# Reading a nanobody interface, one substitution at a time

The target is a winged helix DNA-binding domain-containing protein from Alphaproteobacteria.

Target sequence: MVSDMTEEQPDRIIHQPVRTRIMAALFPLDPGAMLEFRDLKILTGASDGNLGGHITALEKARYIEVIKDFKAKRPRTRLMLSAEGRKAFDAYRTFLRALLDDGG

Starting nanobody, numbered sequentially rather than by an antibody scheme: DVQLQESGGGLVQAGGSLRLSCAASGSVSSFLYLGWWRQAPGKEREFVARILGLEKTELADSVKGRFTISIDSAENTLALQMNRLKPEDTAVYYCFASSIFPYWGQGTQVTVSS

Structure prediction before any mutation:
């Protein structure tokens, strides 16, 4: 009998190129550290609208927290990884690692 | 598979300077984060400096004004210029590169004598 761990499905919210990059950018940050929307544009190469939609999807999944405030009277959108998002991305990376190196 | 190799560590007197380099086997422009972390004896590894997307630099408060992080795209290296070194900067310094998975170098020792 062959046990095939690859039959497990990756997290469908995270498993999308832009959303994976958003999560990957936030994951190595210290707890409470944030990225601005413009930082994510640099990291993803996505347009404003495309990036906004992916951020909304991650926020609805409760994987990130979106903080909107003002700096010098200009709107500022910052993002941080939630505890739930950190757990989910860690599981996502574990899934990818298992596919690549057989749990080695 | 990415390999990172640090160089430039050594023994230096307090107030002195060192420049660390990190050579990467893959393009440095392909990573989300490039940076430096350090670990002093008996302490946990701590953040020193990083570059986000080749544009935004972040430095730990303890090194602001003394350390500078940079990338030389032509040499495909990450550098850490360390000035006005203090004994508390003594540590093994690790090059760090990340996208979905993190990659660490093997570390280079920096020792600052008083």
């Amino acid at each position: 009998m062959v046990s095939d761990m690859t039959e497990e499905q990756p997290d469908r919210i995270i498993h999308q190129p832009v959303r994976t990059r958003i999560m990957a950018a936030l994951f190595p940050l210290d707890p409470g550290a944030m990225l601005e929307f413009r930082d994510l544009k640099i990291l993803t190469g996505a347009s404003d609208g495309n990036l906004g939609g992916h951020i909304t999807a991650l926020e609805k999944a409760r994987y990130i927290e979106v903080i909107k405030d003002f700096k010098a009277k200009r709107p500022r959108t910052r993002l941080m990884l939630s505890a739930e998002g950190r757990k989910a991305f860690d599981a996502y990376r574990t899934f990818l690692r298992a596919l690549l190196d057989d749990g080695g | 598979d990415v390999q990172l190799q640090e160089s430039g560590g050594g023994l230096v007197q307090a107030g002195g300077s060192l420049r660390l380099s990190c050579a990467a086997s893959g393009s440095v422009s392909s990573f989300l984060y490039l940076g430096w972390w350090r670990q002093a004896p008996g302490k946990e590894r701590e953040f020193v400096a990083r570059i986000l997307g080749l544009e935004k630099t972040e430095l730990a408060d303890s090194v602001k004004g003394r350390f500078t992080i940079s990338i030389d795209s032509a040499e495909n290296t990450l550098a850490l210029q360390m000035n006005r070194l203090k004994p508390e900067d003594t540590a093994v310094y690790y090059c760090f590169a990340s996208s979905i998975f993190p990659y660490w170098g093997q570390g280079t020792q920096v020792t600052v004598s008083s």

All structures and binding outcomes here come from prediction, not from measurement.

## CDR2 beside the target's Asp39 and Ile42

In trial 1, changing the binder's lysine 56 to phenylalanine is predicted to weaken binding greatly. Lys56, in CDR2, lies against the target's Asp39 and forms a salt bridge with it. Phenylalanine has no charge to offer that carboxylate, so the lost pairing is a plausible cause. The variant cannot be placed reliably on the target, however, and its contacts are unknown. The starting design remains the running best.

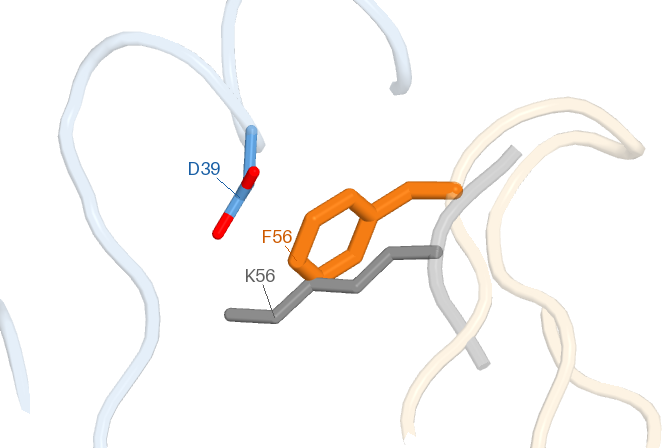
Lysine 56 to phenylalanine beside the target's Asp39, with the old side chain gray, the new one orange and target residues blue. Only one of the repeated predictions is pictured each time, with dashes for its possible hydrogen bonds; the text counts only contacts that most of the models share.

Trial 2 takes the neighboring glutamate 55 to serine, and engagement with the target likely remains steady. Glu55 rests against the target's Ile42, which the shorter serine only grazes. Elsewhere, the binder's Leu32 gains contact with Ala25, and its Ile100 gains a backbone hydrogen bond to Arg93. Either the Ile42 contact matters little or these gains offset its loss. Glu55 stays.

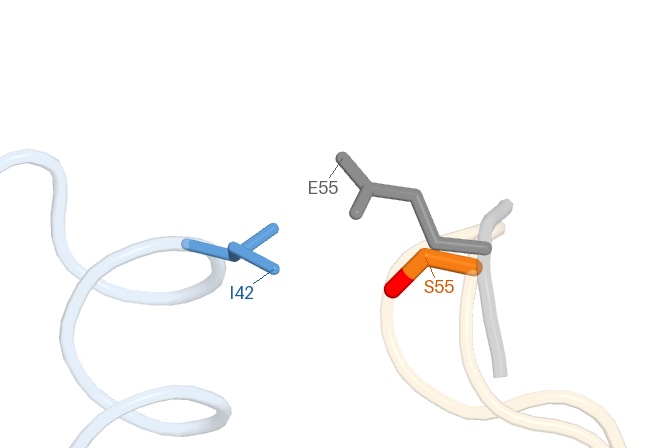
Glutamate 55 to serine, with the target's Ile42.

## CDR3 along the Arg93 helix

In trial 3, phenylalanine 101 to leucine in the binder is expected to lower affinity sharply. The CDR3 ring lies across the target's Arg93, Leu96 and Arg97, where a flat aromatic face can meet both a leucine and the long stems of arginines. The leucine variant yields no trustworthy bound arrangement. Hydrophobicity alone seems insufficient here, and the ring's area or shape probably matters. Phe101 is retained.

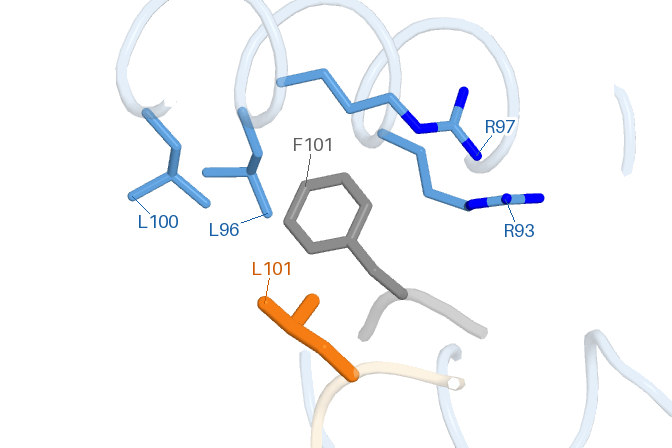
Phenylalanine 101 to leucine, with the target's Arg93, Leu96, Arg97 and Leu100.

Trial 4 changes proline 102 to aspartate, and predicted affinity goes up. Both residues make only glancing contact with the target's Arg93. The binder's Leu32 picks up Ala25, but that also happens in trial 2 without a net benefit, so the contacts do not explain the gain. A negative charge near the arginine may help, as may freeing the backbone from proline's ring. The Asp102 variant becomes the running best.

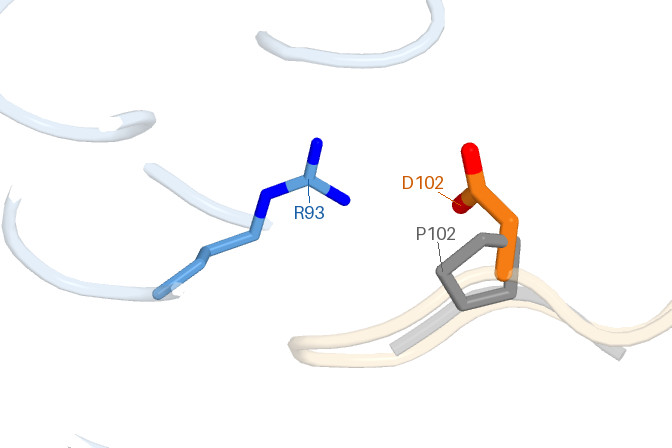
Proline 102 to aspartate, with the target's Arg93.

## Position 53 near Leu43, position 102 near Arg93

Against the running best, glycine 53 to leucine in trial 5 is predicted to make the binder neither better nor poorer. Gly53, in CDR2, sits at the fringe of the target's Ile42 and Leu43, whereas leucine settles against Leu43. The binder's Asp102 also forms a salt bridge with Arg93 in this model. Contacts that look favorable can therefore appear without improving the design, and Gly53 is kept.

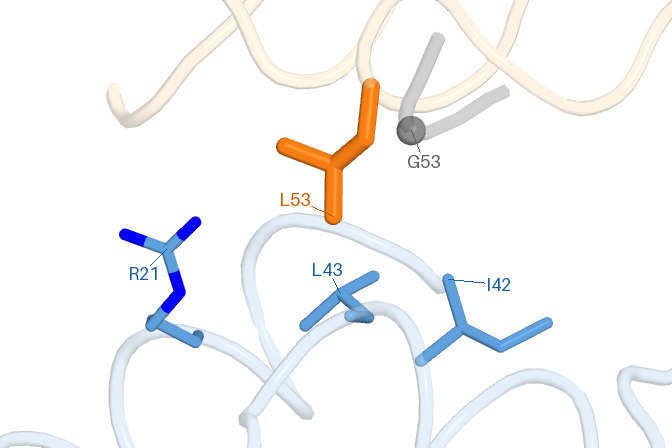
Glycine 53 to leucine, with the target's Arg21, Ile42 and Leu43.

In trial 6, aspartate 102 to glutamate is computed to strengthen binding. Where the running best's aspartate only brushes the target's Arg93, glutamate makes a salt bridge. The charge is the same, but the side chain is one methylene longer. Since aspartate manages a bridge in trial 5 without a gain, the likely advantage is that glutamate reaches the arginine more comfortably. Glu102 is carried forward in the new running best.

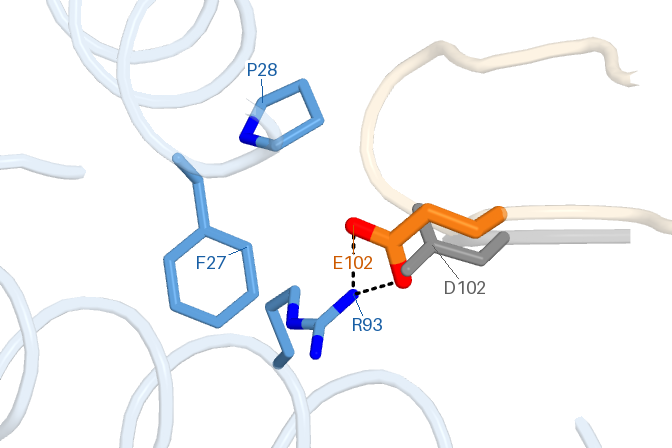
Aspartate 102 to glutamate, with the target's Phe27, Pro28 and Arg93.

With glycine 53 to serine in trial 7, the binder's hold on the target is likely unchanged. Like glycine, serine hardly meets the target's Ile42 and Leu43, and its hydroxyl finds no partner on the target. Taken with the leucine result, this suggests that the position needs neither glycine's flexibility nor a particular polarity. The running best keeps Gly53.

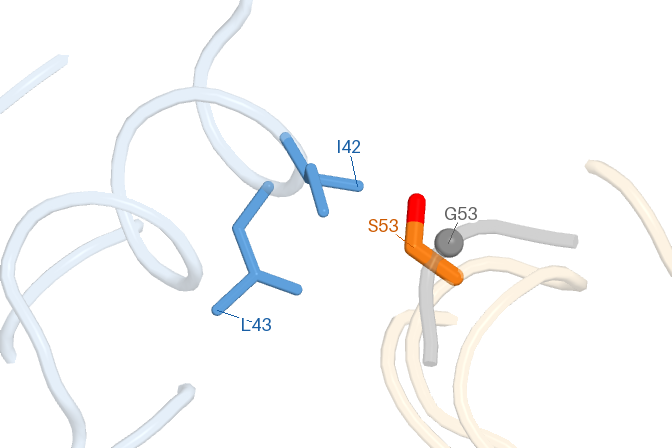
Glycine 53 to serine, with the target's Ile42 and Leu43.

## Position 100 between target helices

In trial 8, isoleucine 100 to leucine in the binder is expected to leave affinity intact. Ile100, in CDR3, nestles against the target's Thr20, Arg93 and Leu96. Leucine keeps Arg93 but trades Thr20 and Leu96 for Phe89. The backbone hydrogen bond to Arg93 is present with either residue. This patch appears to accept both aliphatic shapes, exchanging one set of neighbors for a comparable one. Ile100 stays.

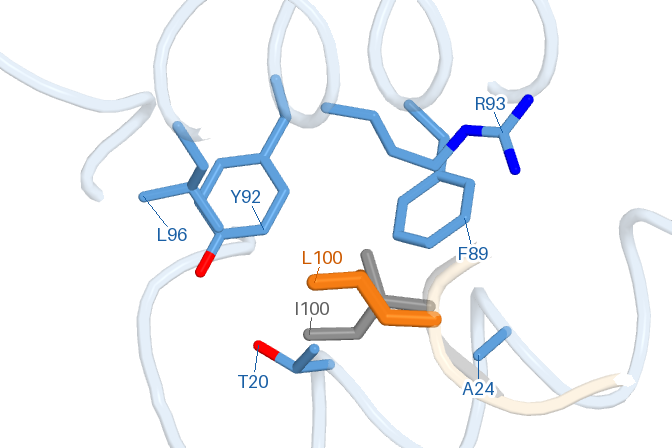
Isoleucine 100 to leucine, with the target's Thr20, Ala24, Phe89, Tyr92, Arg93 and Leu96.

## The target's loop at Pro28 and Leu29

For arginine 50 to phenylalanine in trial 9, the affinity prediction points down. Arg50, in CDR2, only skims the target's Leu29, and phenylalanine makes no lasting contact with the target. So small a change in contacts does not account for the result. Arginine may support the nanobody's own loops or contribute through its charge, but both ideas are conjecture. Arg50 is retained.

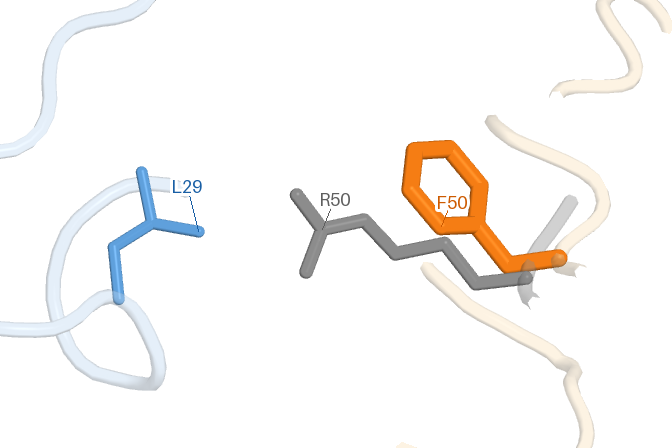
Arginine 50 to phenylalanine, with the target's Leu29.

In trial 10, serine 98 to alanine is predicted to give a binder on a par with the running best. This CDR3 serine lies just within reach of the target's Pro28, and alanine fits against it more closely. A methyl group suits proline's nonpolar ring, but the added contact is presumably too small to matter. Ser98 remains.

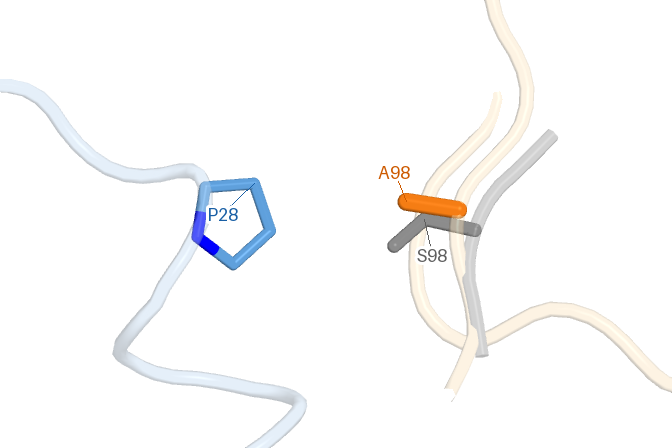
Serine 98 to alanine, with the target's Pro28.

## CDR1 and CDR2 around Leu43

In trial 11, the modelling finds binding unchanged by leucine 52 to isoleucine. In the running best, this CDR2 leucine leans on the target's Leu43, and isoleucine does the same. The two side chains are equal in size and similarly hydrophobic, so either can apparently supply this contact. Leu52 is kept.

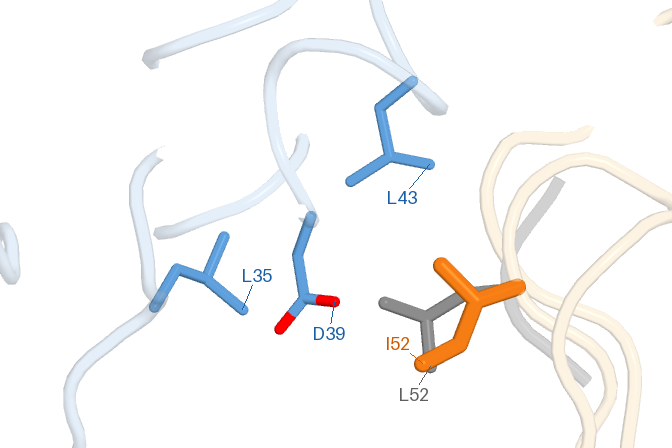
Leucine 52 to isoleucine, with the target's Leu35, Asp39 and Leu43.

Trial 12 takes leucine 32 to isoleucine, and engagement with the target likely intensifies. Leu32, in CDR1, covers the target's Ala24, Ala25 and Leu43. Isoleucine keeps all of these and adds Arg21, while the binder's Leu52 now reaches Leu35 as well. Isoleucine branches closer to the backbone, which may fit better against the helix surface that the small alanines leave open, and may also seat CDR2 a little differently. Ile32 joins Glu102 in the running best.

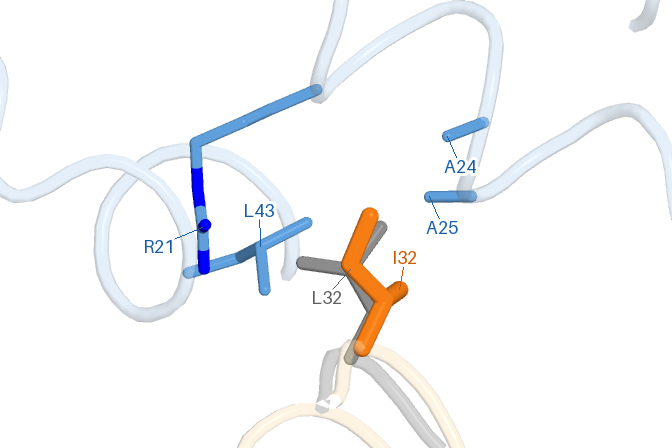
Leucine 32 to isoleucine, with the target's Arg21, Ala24, Ala25 and Leu43.

Trial 13 repeats leucine 52 to isoleucine, now alongside Ile32, and the substitution is expected to lower affinity. Leu52 here meets both Leu35 and Leu43 on the target, whereas isoleucine meets only Leu43. In trial 11 there is no Leu35 contact to lose, which probably explains the different outcomes. A substitution tolerated in one design can carry a cost in the next. Leu52 stays.

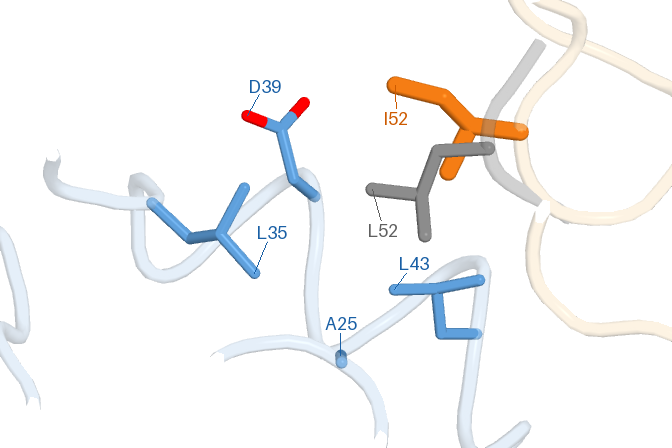
Leucine 52 to isoleucine in the Ile32 design, with the target's Ala25, Leu35, Asp39 and Leu43.

## Aromatic side chains across CDR2 and CDR3

In trial 14, predicted affinity is flat for phenylalanine 101 to tryptophan. The larger ring system preserves the contacts with the target's Arg93, Leu96 and Arg97 and extends to Leu100. Set beside the heavy predicted loss with leucine, this suggests that the site wants an aromatic face and that phenylalanine already supplies enough of one. The running best keeps Phe101.

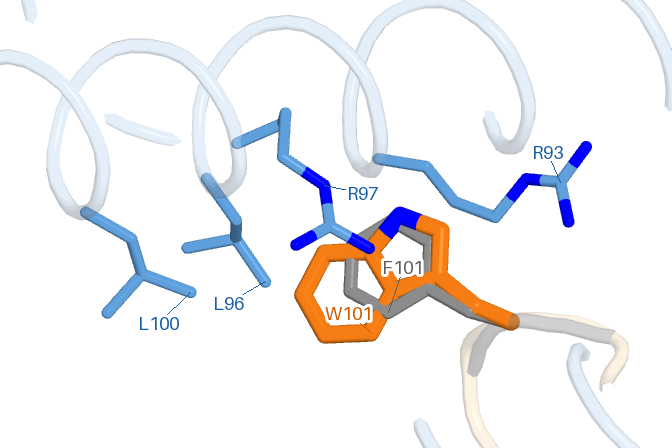
Phenylalanine 101 to tryptophan, with the target's Arg93, Leu96, Arg97 and Leu100.

Compared with the running best, glycine 53 to tryptophan in trial 15 is predicted to bind about equally well. Glycine is only marginally in touch with the target's Leu43. Tryptophan spreads over Arg21, Ile42 and Leu43 and makes a hydrogen bond to the backbone of Ile42. Meanwhile, the binder's Leu52 loses both Leu35 and Leu43. The bulky ring seems to gain its contacts at its neighbor's expense, and Gly53 is retained.

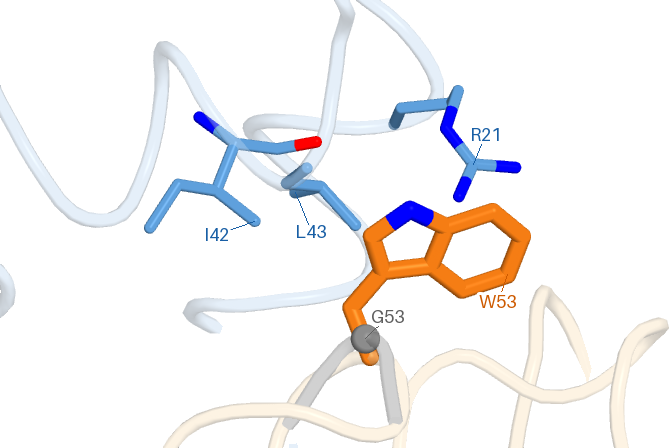
Glycine 53 to tryptophan, with the target's Arg21, Ile42 and Leu43.

In trial 16, phenylalanine 96 to tyrosine is computed to leave binding much as it is. Phe96, at the base of CDR3, lies against the target's Pro28 in the starting design but has no consistent target contact in the running best. Tyrosine just reaches Pro28, and its hydroxyl makes no hydrogen bond to the target, so there is probably little to gain. Phe96 stays.

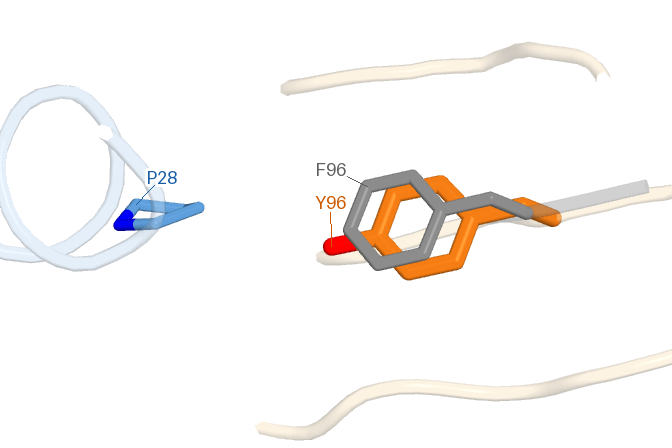
Phenylalanine 96 to tyrosine, with the target's Pro28.

With serine 99 to tyrosine in trial 17, engagement with the target likely holds level. Ser99, in CDR3, scarcely reaches the target's Ala24, while tyrosine lies along Thr20, Arg21 and Ala24. The contacts do not explain why this wider coverage brings no benefit, although the binder's Ile32 and Ile100 already meet those same residues. Ser99 is kept.

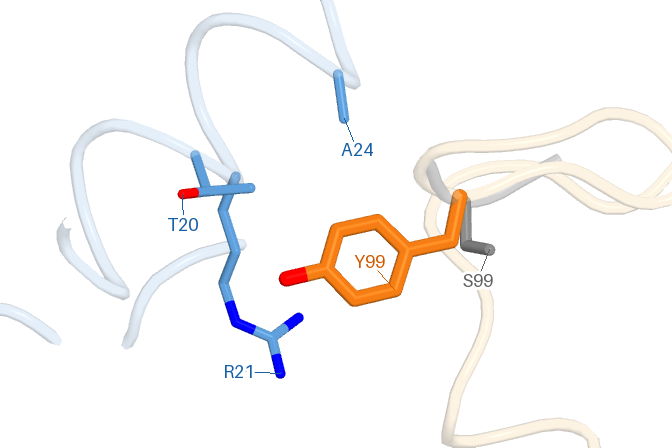
Serine 99 to tyrosine, with the target's Thr20, Arg21 and Ala24.

## The whole interface

The best design overall is the one from trial 12. It carries leucine 32 to isoleucine and proline 102 to glutamate, the latter reached by way of aspartate. It is predicted to bind far better than the starting nanobody, and its interface is modelled with confidence.

Final sequence: DVQLQESGGGLVQAGGSLRLSCAASGSVSSFIYLGWWRQAPGKEREFVARILGLEKTELADSVKGRFTISIDSAENTLALQMNRLKPEDTAVYYCFASSIFEYWGQGTQVTVSS

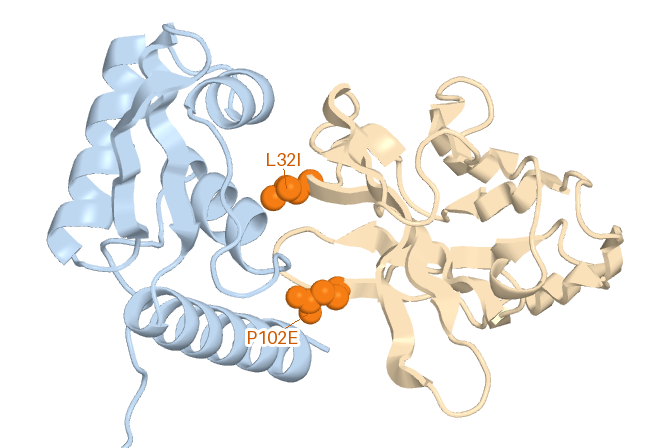
The whole final complex, with the target pale blue, the binder pale orange and the side chains that differ from the start as orange spheres.

For this target, the predictions favor hydrophobic packing on its helices, supported by well-placed charges. In the binder's CDR1, they prefer isoleucine to leucine at position 32, against the target's Arg21, Ala24, Ala25 and Leu43. The binder's Tyr33 lies on Ala25 and Pro28 and hydrogen bonds to the Ala25 backbone, though no trial tests its importance. In CDR2, they favor leucine at 52 to span the target's Leu35 and Leu43, and lysine at 56 to pair with Asp39. In CDR3, they favor isoleucine or leucine at 100, an aromatic ring at 101 across the target's Arg93, Leu96 and Arg97, and glutamate at 102 to reach Arg93.

The substitutions to avoid, on these predictions, are phenylalanine at binder position 56 or 50, leucine at 101, and isoleucine at 52 once Ile32 is present. Positions 53, 55, 96, 98 and 99 tolerate the substitutions tried but gain nothing from them, even where a larger side chain touches more of the target. The predicted gains come instead from refining shape at position 32, and charge and reach at position 102.